Client: How can one binder suit a site that mixes an aromatic pocket, acidic loops and helices bearing lysine and arginine? The site is on human ENPP4, and my binder is a nanobody.

Target: LPPKLLLVSFDGFRADYLKNYEFPHLQNFIKEGVLVEHVKNVFITKTFPNHYSIVTGLYEESHGIVANSMYDAVTKKHFSDSNDKDPFWWNEAVPIWVTNQLQENRSSAAAMWPGTDVPIHDTISSYFMNYNSSVSFEERLNNITMWLNNSNPPVTFATLYWEEPDASGHKYGPEDKENMSRVLKKIDDLIGDLVQRLKMLGLWENLNVIITSDHGMTQCSQDRLINLDSCIDHSYYTLIDLSPVAAILPKINRTEVYNKLKNCSPHMNVYLKEDIPNRFYYQHNDRIQPIILVADEGWTIVLNESSQKLGDHGYDNSLPSMHPFLAAHGPAFHKGYKHSTINIVDIYPMMCHILGLKPHPNNGTFGHTKCLLVDQWCI

Starting nanobody: EVQLVESGGGLVQPGGSLRLSCAASGFTFDDYYMSWVRQAPGKGLEWVADISQDGSEKDYVDSVKGRFTISRDNAKKSLYLQMNSLRAEDTAVYYCAKEGYDWLTGYSFDSRGQGTLVTVSS

Folding the sequences together gives this model.
């Protein structure tokens, strides 16, 4: 039988939640599988870039989804929640579900993953749900398990996306122990439901399951605002994205805009595109704007004196608060193994190995994840 | 066109009670979590309580637990906050908010009203 893989994302699941809260169901999952305690994600630490990095193995500058809000200067197109399904944005890379379903006698299914409802290189996931945040986890689970169990050709790669704890992390902030405890308990119950459903359907023994996330969350405060309007007139630039990484398209000389911004706040770094730190791998794409502003952790860039955010993400990917975790279980994985750190781009070549797929050129390192796998020597 | 209109604020002595109301229009009220948030003078916004679409789940910030009760009437498209045993630190402008989430823009209080002032003073 062909190997099968279910990739699950709980959006905004900060790595240290595992140490600070109780997860009986996830702890059982890990006990019988593997844990990677920290996954170093890509900058910027936002939802769409990181979900696409997981499934392509590429840094954002290479896969072209460089933020949740983008402008392409060559074509003059704007990416937003109203046009995120235009294949133009996604076609700079080939995600794993496309490669998978083009293999003989294989198909792919998606219960909502960024890009799976888009025809990328004229290929859309064989089975998919259009994004709708109102659809319950149970309905997503019903669809994905139905497709895994009843499809011809068989579904060998499947995704499942859930909005929590990201939504609640924004709402309460990660330091709100009582509210985050309730939310994280609900998520653990969902993980319990997932495992029980897979067992009841006879899928559990032969399905590889990865549970991971795209980024963490940090606490915000009304005391930590950077008012952009106090530093520069709106007429000097077009704002492509605001916080915590602002994307600035100058309307006047770029150096003049930079000079107005560089001393705006001690809690914000201002970069010309060519001066963006090399460790971000965030420079070589036309969708990255000529000036970016990077707020310090917990600081919010605003246009006025108010912010509704109690928690946020998008900050420097070296910050532990921005890192998710990865847990996995199934025939490809060791049992009871714990690993400290991988890069989020390393997940792609590992998944390709499990599925017997040839990976496209990518930034991941298979050697970083080989200790998780039963068919590899861990040195 | 989302409109949220808060009412029921006023001046009250410590230990007193108030009931806040919020009339909603311009959206399908039953489809959304609804919240009360507040802003004390010179302070940031603080989430106070929320309530699920059918009213079956209710959550509160610790400082109001046991004293405040959130409720909703989906037929009347109305949100309520019953505030008992009021304290000076509850003094704030209270806002009714429609919660929103999208995987691109994240969580927000998509819309809120202009607020209603609650002053707790002896």
């Amino acid at each position: 039988l062909p190997p099968k893989l279910l990739l699950v994302s709980f959006d905004g699941f900060r790595a240290d939640y595992l140490k600070n809260y109780e997860f009986p169901h996830l702890q059982n999952f890990i006990k019988e599988g593997v844990l990677v305690e920290h996954v170093k994600n890509v900058f910027i630490t936002k939802t769409f870039p990181n979900h696409y990095s997981i499934v392509t193995g590429l840094y954002e500058e290479s896969h072209g989804i460089v933020a949740n809000s983008m402008y392409d200067a060559v074509t003059k197109k704007h990416f937003s929640d109203s046009n995120d399904k235009d294949p133009f944005w996604w076609n700079e890379a080939v995600p794993i579900w496309v490669t998978n379903q083009l293999q003989e006698n294989r198909s792919s299914a998606a219960a909502m993953w960024p890009g799976t409802d888009v025809p990328i290189h004229d290929t859309i996931s064989s089975y998919f749900m259009n994004y709708n945040s109102s659809v319950s986890f149970e309905e997503r689970l019903n669809n994905i398990t139905m497709w895994l169990n009843n499809s011809n050709p068989p579904v060998t790669f499947a995704t499942l996306y859930w909005e929590e704890p990201d939504a609640s992390g924004h709402k309460y902030g990660p330091e709100d122990k009582e509210n985050m405890s309730r939310v994280l308990k609900k998520i653990d119950d969902l993980i319990g439901d997932l495992v029980q459903r897979l067992k009841m359907l006879g899928l559990w023994e032969n399905l590889n399951v990865i549970i991971t996330s795209d980024h963490g969350m940090t606490q915000c405060s009304q005391d930590r605002l950077i008012n952009l309007d106090s530093c520069i007139d709106h007429s000097y630039y077009t704002l492509i994205d605001l916080s915590p990484v602002a994307a600035i398209l100058p309307k006047i000389n770029r150096t003049e805009v930079y000079n107005k911004l560089k001393n705006c706040s001690p809690h914000m770094n201002v970069y010309l595109k060519e001066d963006i730190p090399n460790r971000f791998y965030y420079q070589h794409n036309d969708r990255i704007q000529p000036i970016i502003l990077v707020a310090d952790e917990g600081w919010t860039i605003v246009l006025n004196e108010s912010s509704q955010k109690l928690g946020d993400h998008g900050y420097d990917n070296s910050l532990p608060s921005m890192h998710p975790f990865l847990a996995a279980h199934g025939p490809a994985f060791h049992k009871g193994y714990k690993h400290s750190t991988i890069n989020i781009v390393d997940i792609y070549p590992m998944m390709c190995h499990i599925l017997g797929l040839k990976p496209h050129p990518n930034n991941g390192t298979f050697g970083h994840t080989k200790c998780l796998l039963v068919d590899q020597w861990c040195i | 066109e989302v409109q949220l209109v808060e009412s029921g604020g006023g001046l009250v002595q410590p230990g007193g009670s108030l009931r806040l109301s919020c009339a909603a229009s311009g959206f399908t009220f039953d489809d959304y979590y609804m919240s009360w948030v507040r802003q004390a003078p010179g302070k940031g916004l603080e989430w106070v309580a929320d309530i699920s679409q059918d009213g079956s789940e209710k959550d509160y910030v610790d400082s109001v637990k046991g004293r405040f009760t959130i409720s909703r009437d989906n037929a009347k498209k109305s949100l309520y906050l019953q505030m008992n045993s009021l304290r000076a630190e509850d003094t704030a402008v209270y806002y009714c908010a429609k919660e929103g989430y999208d995987w691109l823009t994240g969580y927000s209080f998509d819309s809120r009203g202009q607020g209603t002032l609650v002053t707790v003073s002896s």

Consultant: Every structure and outcome here is a prediction, and none comes from measurement. Numbering is sequential along each chain, with no antibody scheme. Each mutant is compared with the reference, the best design so far.

Client: What does W103A+F109N do in CDR3?

Consultant: It ranks far lower, so the start stays the reference. W103 sits in the target's pocket of F48, M112, W113, P114, Y131 and Y161, while F109 meets target Q308. The mutant cannot be placed reliably. Alanine probably leaves the pocket empty, though either mutation could contribute.

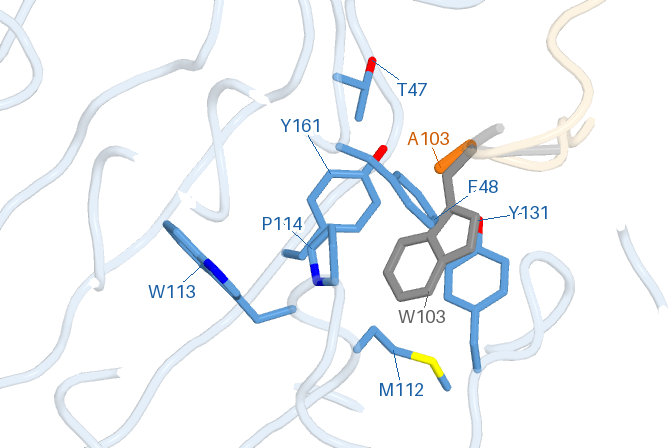
W103A, with the old side chain gray, the new one orange, and target residues including F48 and W113 blue. The close-ups each come from a single predicted structure, whose polar contacts are dashed; the text follows the consensus of the predictions, so the two can differ.

Client: And D102L+G106S+F109L?

Consultant: This is expected to be a much weaker binder, with no dependable pose. D102 lies near the like-charged target D81, G106 has no steady contact, and F109 touches target Q308. Any relief of repulsion seems outweighed, perhaps by altered loop shape.

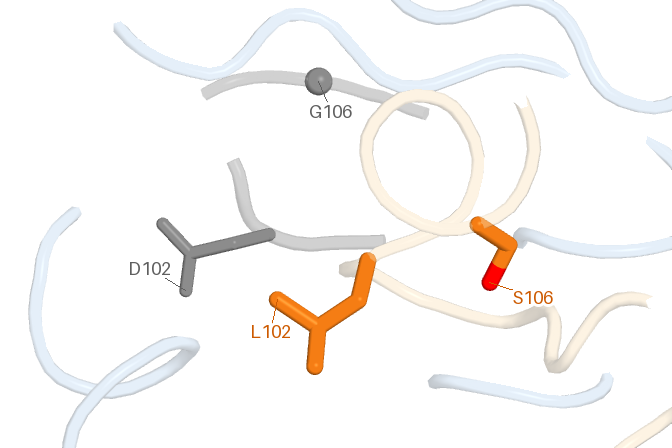
D102L+G106S, with the old binder overlaid on the new pose.

Client: What about S52Y+W103I+S111Y?

Consultant: It is predicted to impair binding severely, and its placement is uncertain. Neither serine has a lasting contact to lose, so I suspect the replacement of the pocket's broad indole with isoleucine.

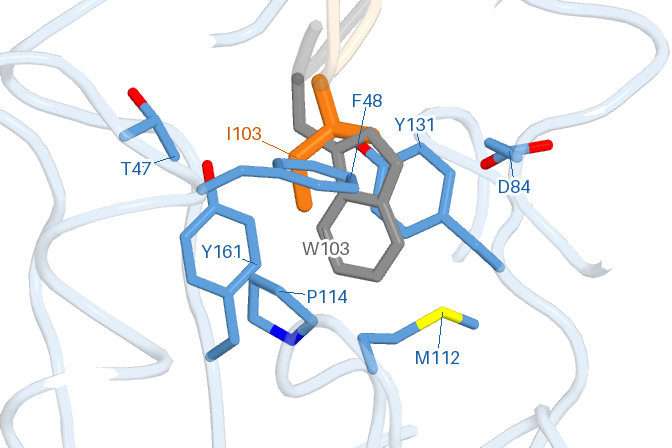
W103I amid target F48, M112 and Y131.

Client: How does Y32S+Y33R+S111Y fare?

Consultant: It ranks higher and becomes the reference. The contacts don't explain why: these positions form no steady favorable interaction, and R33 in CDR1 even brings positive charge near target K171.

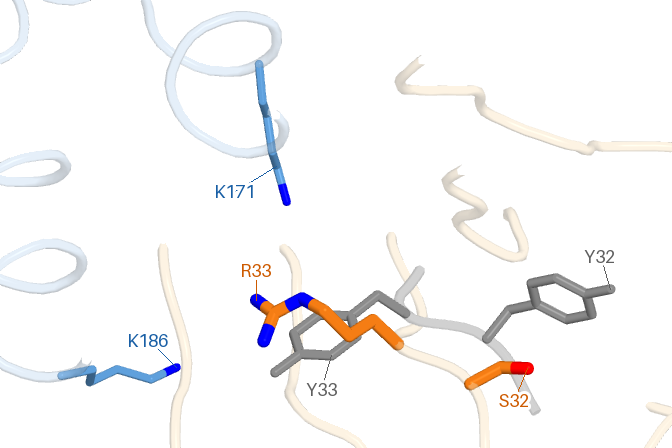
Y32S+Y33R with target K171 and K186.

Client: What follows from D59T+W103V+T105H?

Consultant: The mutant ranks far lower and has no trustworthy pose. It removes D59's salt bridge to target R182, shrinks the pocket residue and replaces the threonine against target D81. Any of these could matter.

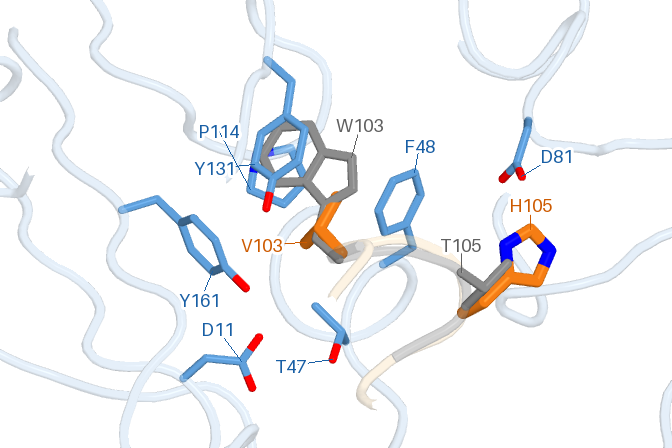
W103V+T105H near target F48, D81 and Y161.

Client: And S32Y+R33Y+W103I?

Consultant: A much weaker binder is expected, without a reliable placement. The tyrosines simply restore the starting CDR1, which points to isoleucine as a poor fit for the pocket.

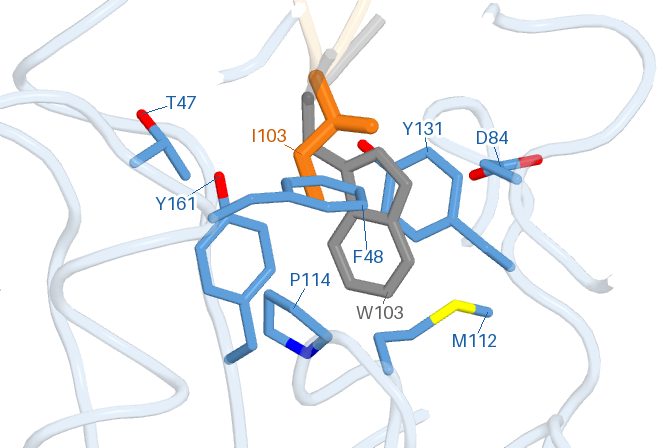
W103I beside target F48, P114 and Y161.

Client: What of the aromatic swaps Y101W+W103Y+Y107F?

Consultant: Together they rank far lower, leaving the pose unresolved. In the reference, Y101 hydrogen-bonds to target D166, W103 fills the pocket, and Y107 lies against target H170 and K171. Losing Y101's hydroxyl may hurt, but its effect isn't isolated.

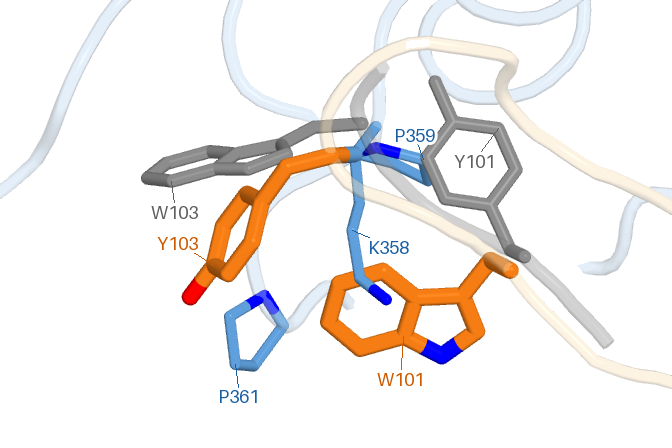
Y101W+W103Y, with the old binder overlaid on the new pose, near target K358, P359 and P361.

Client: How about S32Y+R33A+S52K?

Consultant: It ranks slightly higher and is carried forward. Alanine removes the positive charge near target K171, plausibly easing repulsion, although none of the new residues steadily touches the target.

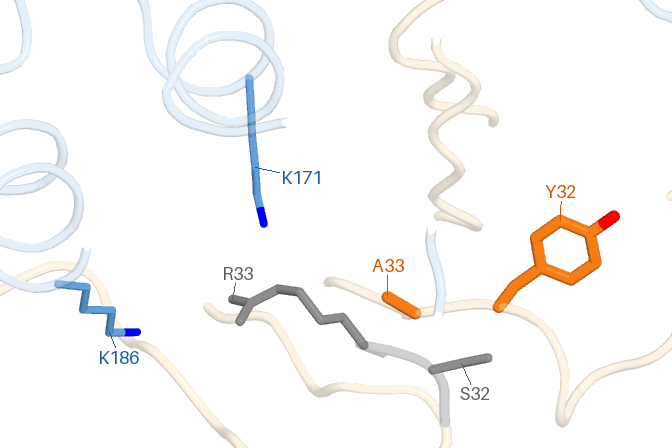
S32Y+R33A with target K171 and K186.

Client: And K52Y+Y111S?

Consultant: That is predicted to impair binding. Position 52 makes no steady contact either way, while serine gives up Y111's packing against target Q308. Contacts shift elsewhere too, including loss of D59's salt bridge to target K186, so the cause may be distributed.

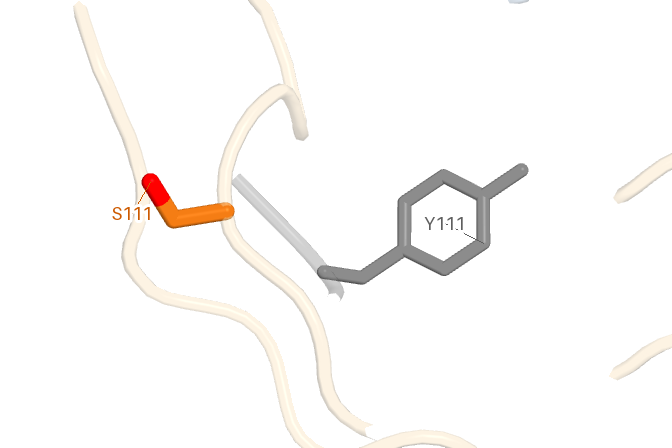
Y111S, with the old binder overlaid on the new pose.

Client: What does A33W+W103I give?

Consultant: It ranks far lower, with no convincing pose. A33 has no regular contact, so losing W103's extensive pocket packing is again the likelier cause.

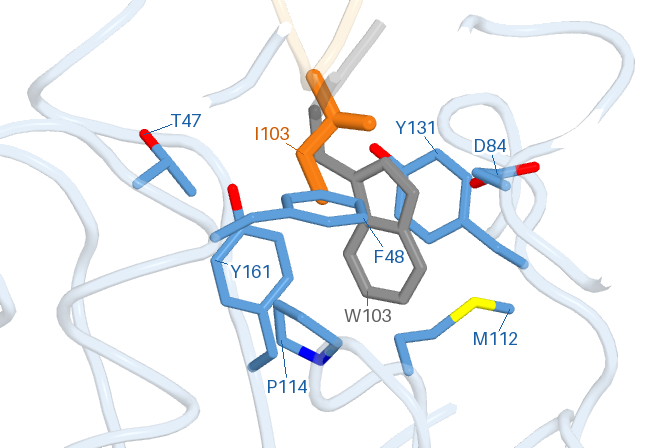
W103I among target F48, M112 and P114.

Client: What about K52Y+D59Y+G100S+D102N?

Consultant: This is expected to be a stronger binder and becomes the reference. In CDR2, Y59 trades salt bridges for packing across target Y172, N179, R182 and V183, while binder E57 picks up a bridge to that arginine. Y52 now reaches target K186. N102 removes a negative charge beside target D81, and S100 makes no steady contact. Broader packing and reduced repulsion may both help.

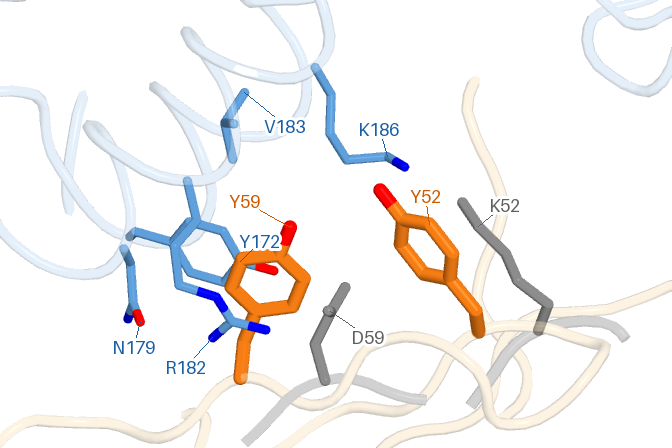
K52Y+D59Y with target Y172, N179, R182, V183 and K186.

Client: And Y52W+W103Y+L104K+Y107F+Y111H?

Consultant: It ranks higher, and all five are kept. W52 adds a hydrogen bond to target Y172. K104 retains leucine's packing and adds a salt bridge to target D81. Y103 loses target M112 and W113 but stays in the pocket, hydrogen-bonding to target K85, so another aromatic can serve there. F107 adds contact with target H170, while H111 loses a marginal touch on target Q308. No single mutation can claim the gain.

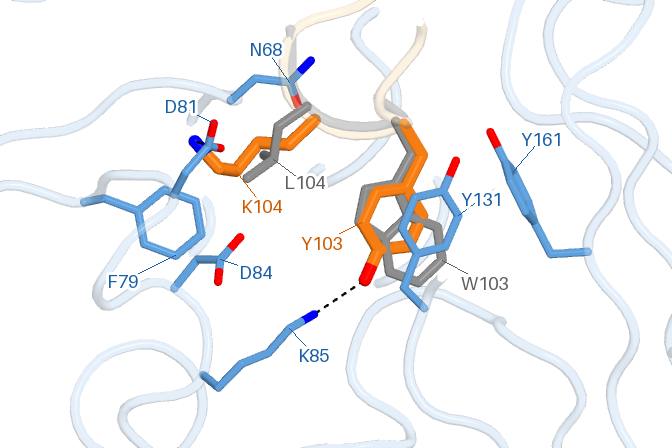
W103Y+L104K with target D81, D84, K85 and Y131.

Client: What does T105R do alone?

Consultant: Predicted binding is essentially unchanged, so the reference stands. Threonine only grazes target D81, whereas arginine forms a salt bridge with it. Lost backbone hydrogen bonds to target S133 and Y131 may offset that.

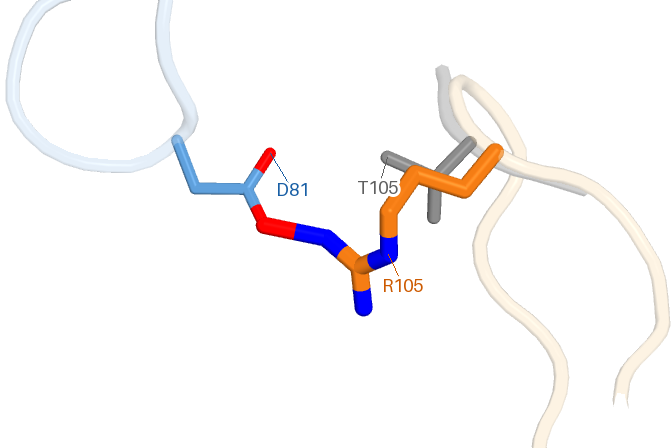
T105R beside target D81.

Client: How does E57Y+K104H compare?

Consultant: It ranks far lower. Y57 rests against target R182 but forfeits glutamate's salt bridges to target R182 and K186. H104 gains hydrogen bonds, including one to target D84, but loses the bridge to target D81. Binder D50 and W52 also lose hydrogen bonds to target Y172. Lost charge pairing is a plausible cause.

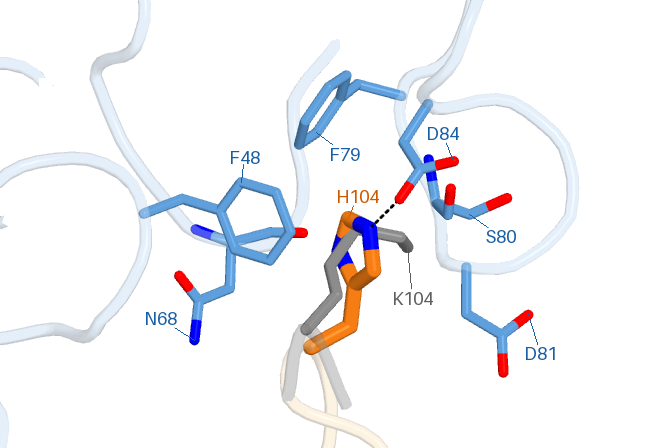
K104H with target N68, S80, D81 and D84.

Client: And Y103W+K104Q+F109Y?

Consultant: It is predicted to improve binding slightly and becomes the reference. W103 regains target M112 and W113, and Y109 touches target Q308 where F109 has no steady contact. Q104 gives up the salt bridge but adds a hydrogen bond to target N68's backbone, suggesting that position 104 needs no positive charge.

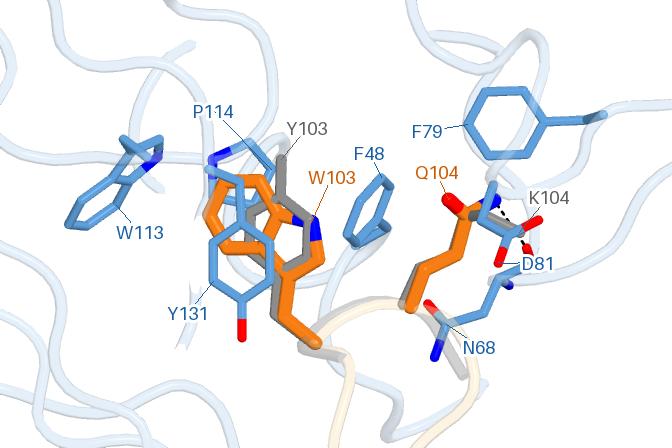
Y103W+K104Q with target F48, N68, D81 and W113.

Client: What about K98R+T105R?

Consultant: It ranks about level and is not kept. Position 98 makes no steady contact either way. R105 adds a salt bridge to target D81, but binder K65 loses one to target D176, perhaps cancelling the benefit.

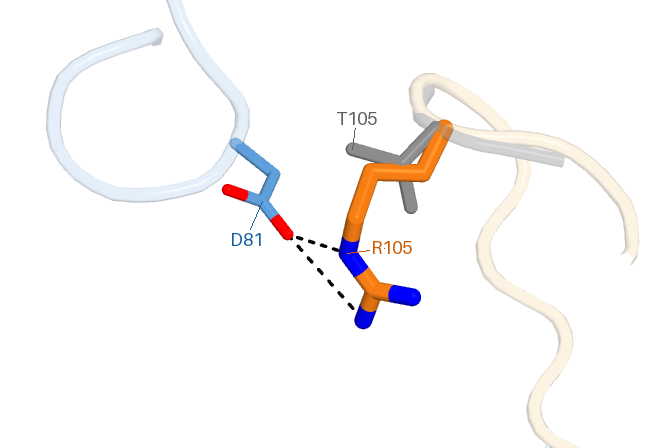
T105R next to target D81.

Client: Which design is best overall?

Consultant: Ranking far above the start is the one carrying Y33A+S52W+D59Y+G100S+D102N+L104Q+Y107F+F109Y+S111H.

Final nanobody: EVQLVESGGGLVQPGGSLRLSCAASGFTFDDYAMSWVRQAPGKGLEWVADIWQDGSEKYYVDSVKGRFTISRDNAKKSLYLQMNSLRAEDTAVYYCAKESYNWQTGFSYDHRGQGTLVTVSS

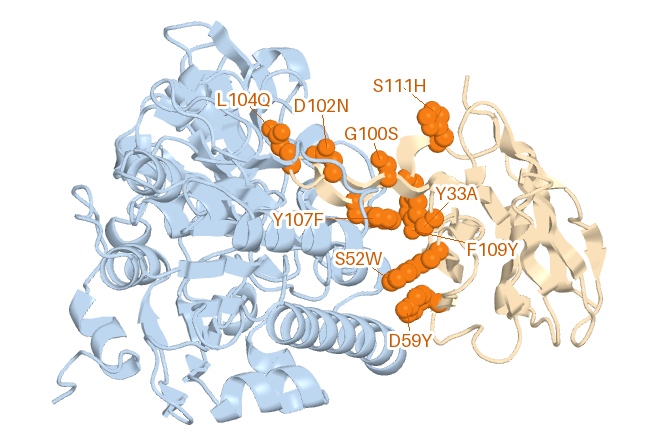
The final complex, with the target pale blue, the binder pale orange and side chains that differ from the start as orange spheres.

Client: So what does this target want from a binder?

Consultant: The predictions favor a large aromatic at binder position 103: tryptophan, or tyrosine in a suitable background. Beside it, 104 can be leucine, lysine or glutamine, each lying against target F48 with a backbone hydrogen bond to target N68.

Along the target's helices, the favored design combines aromatics at binder positions 52, 59, 101 and 107 with acids. Binder D50 and E99 pair with target K171, though neither is varied, and binder E57 pairs with target R182 and K186. Neutral asparagine at 102 appears to suit the acidic loop nearby, while arginine at 105 brings no net gain.

The predictions argue against alanine, valine or isoleucine at 103, and against E57Y+K104H. Because most mutations come in groups, these preferences for individual positions remain inferences.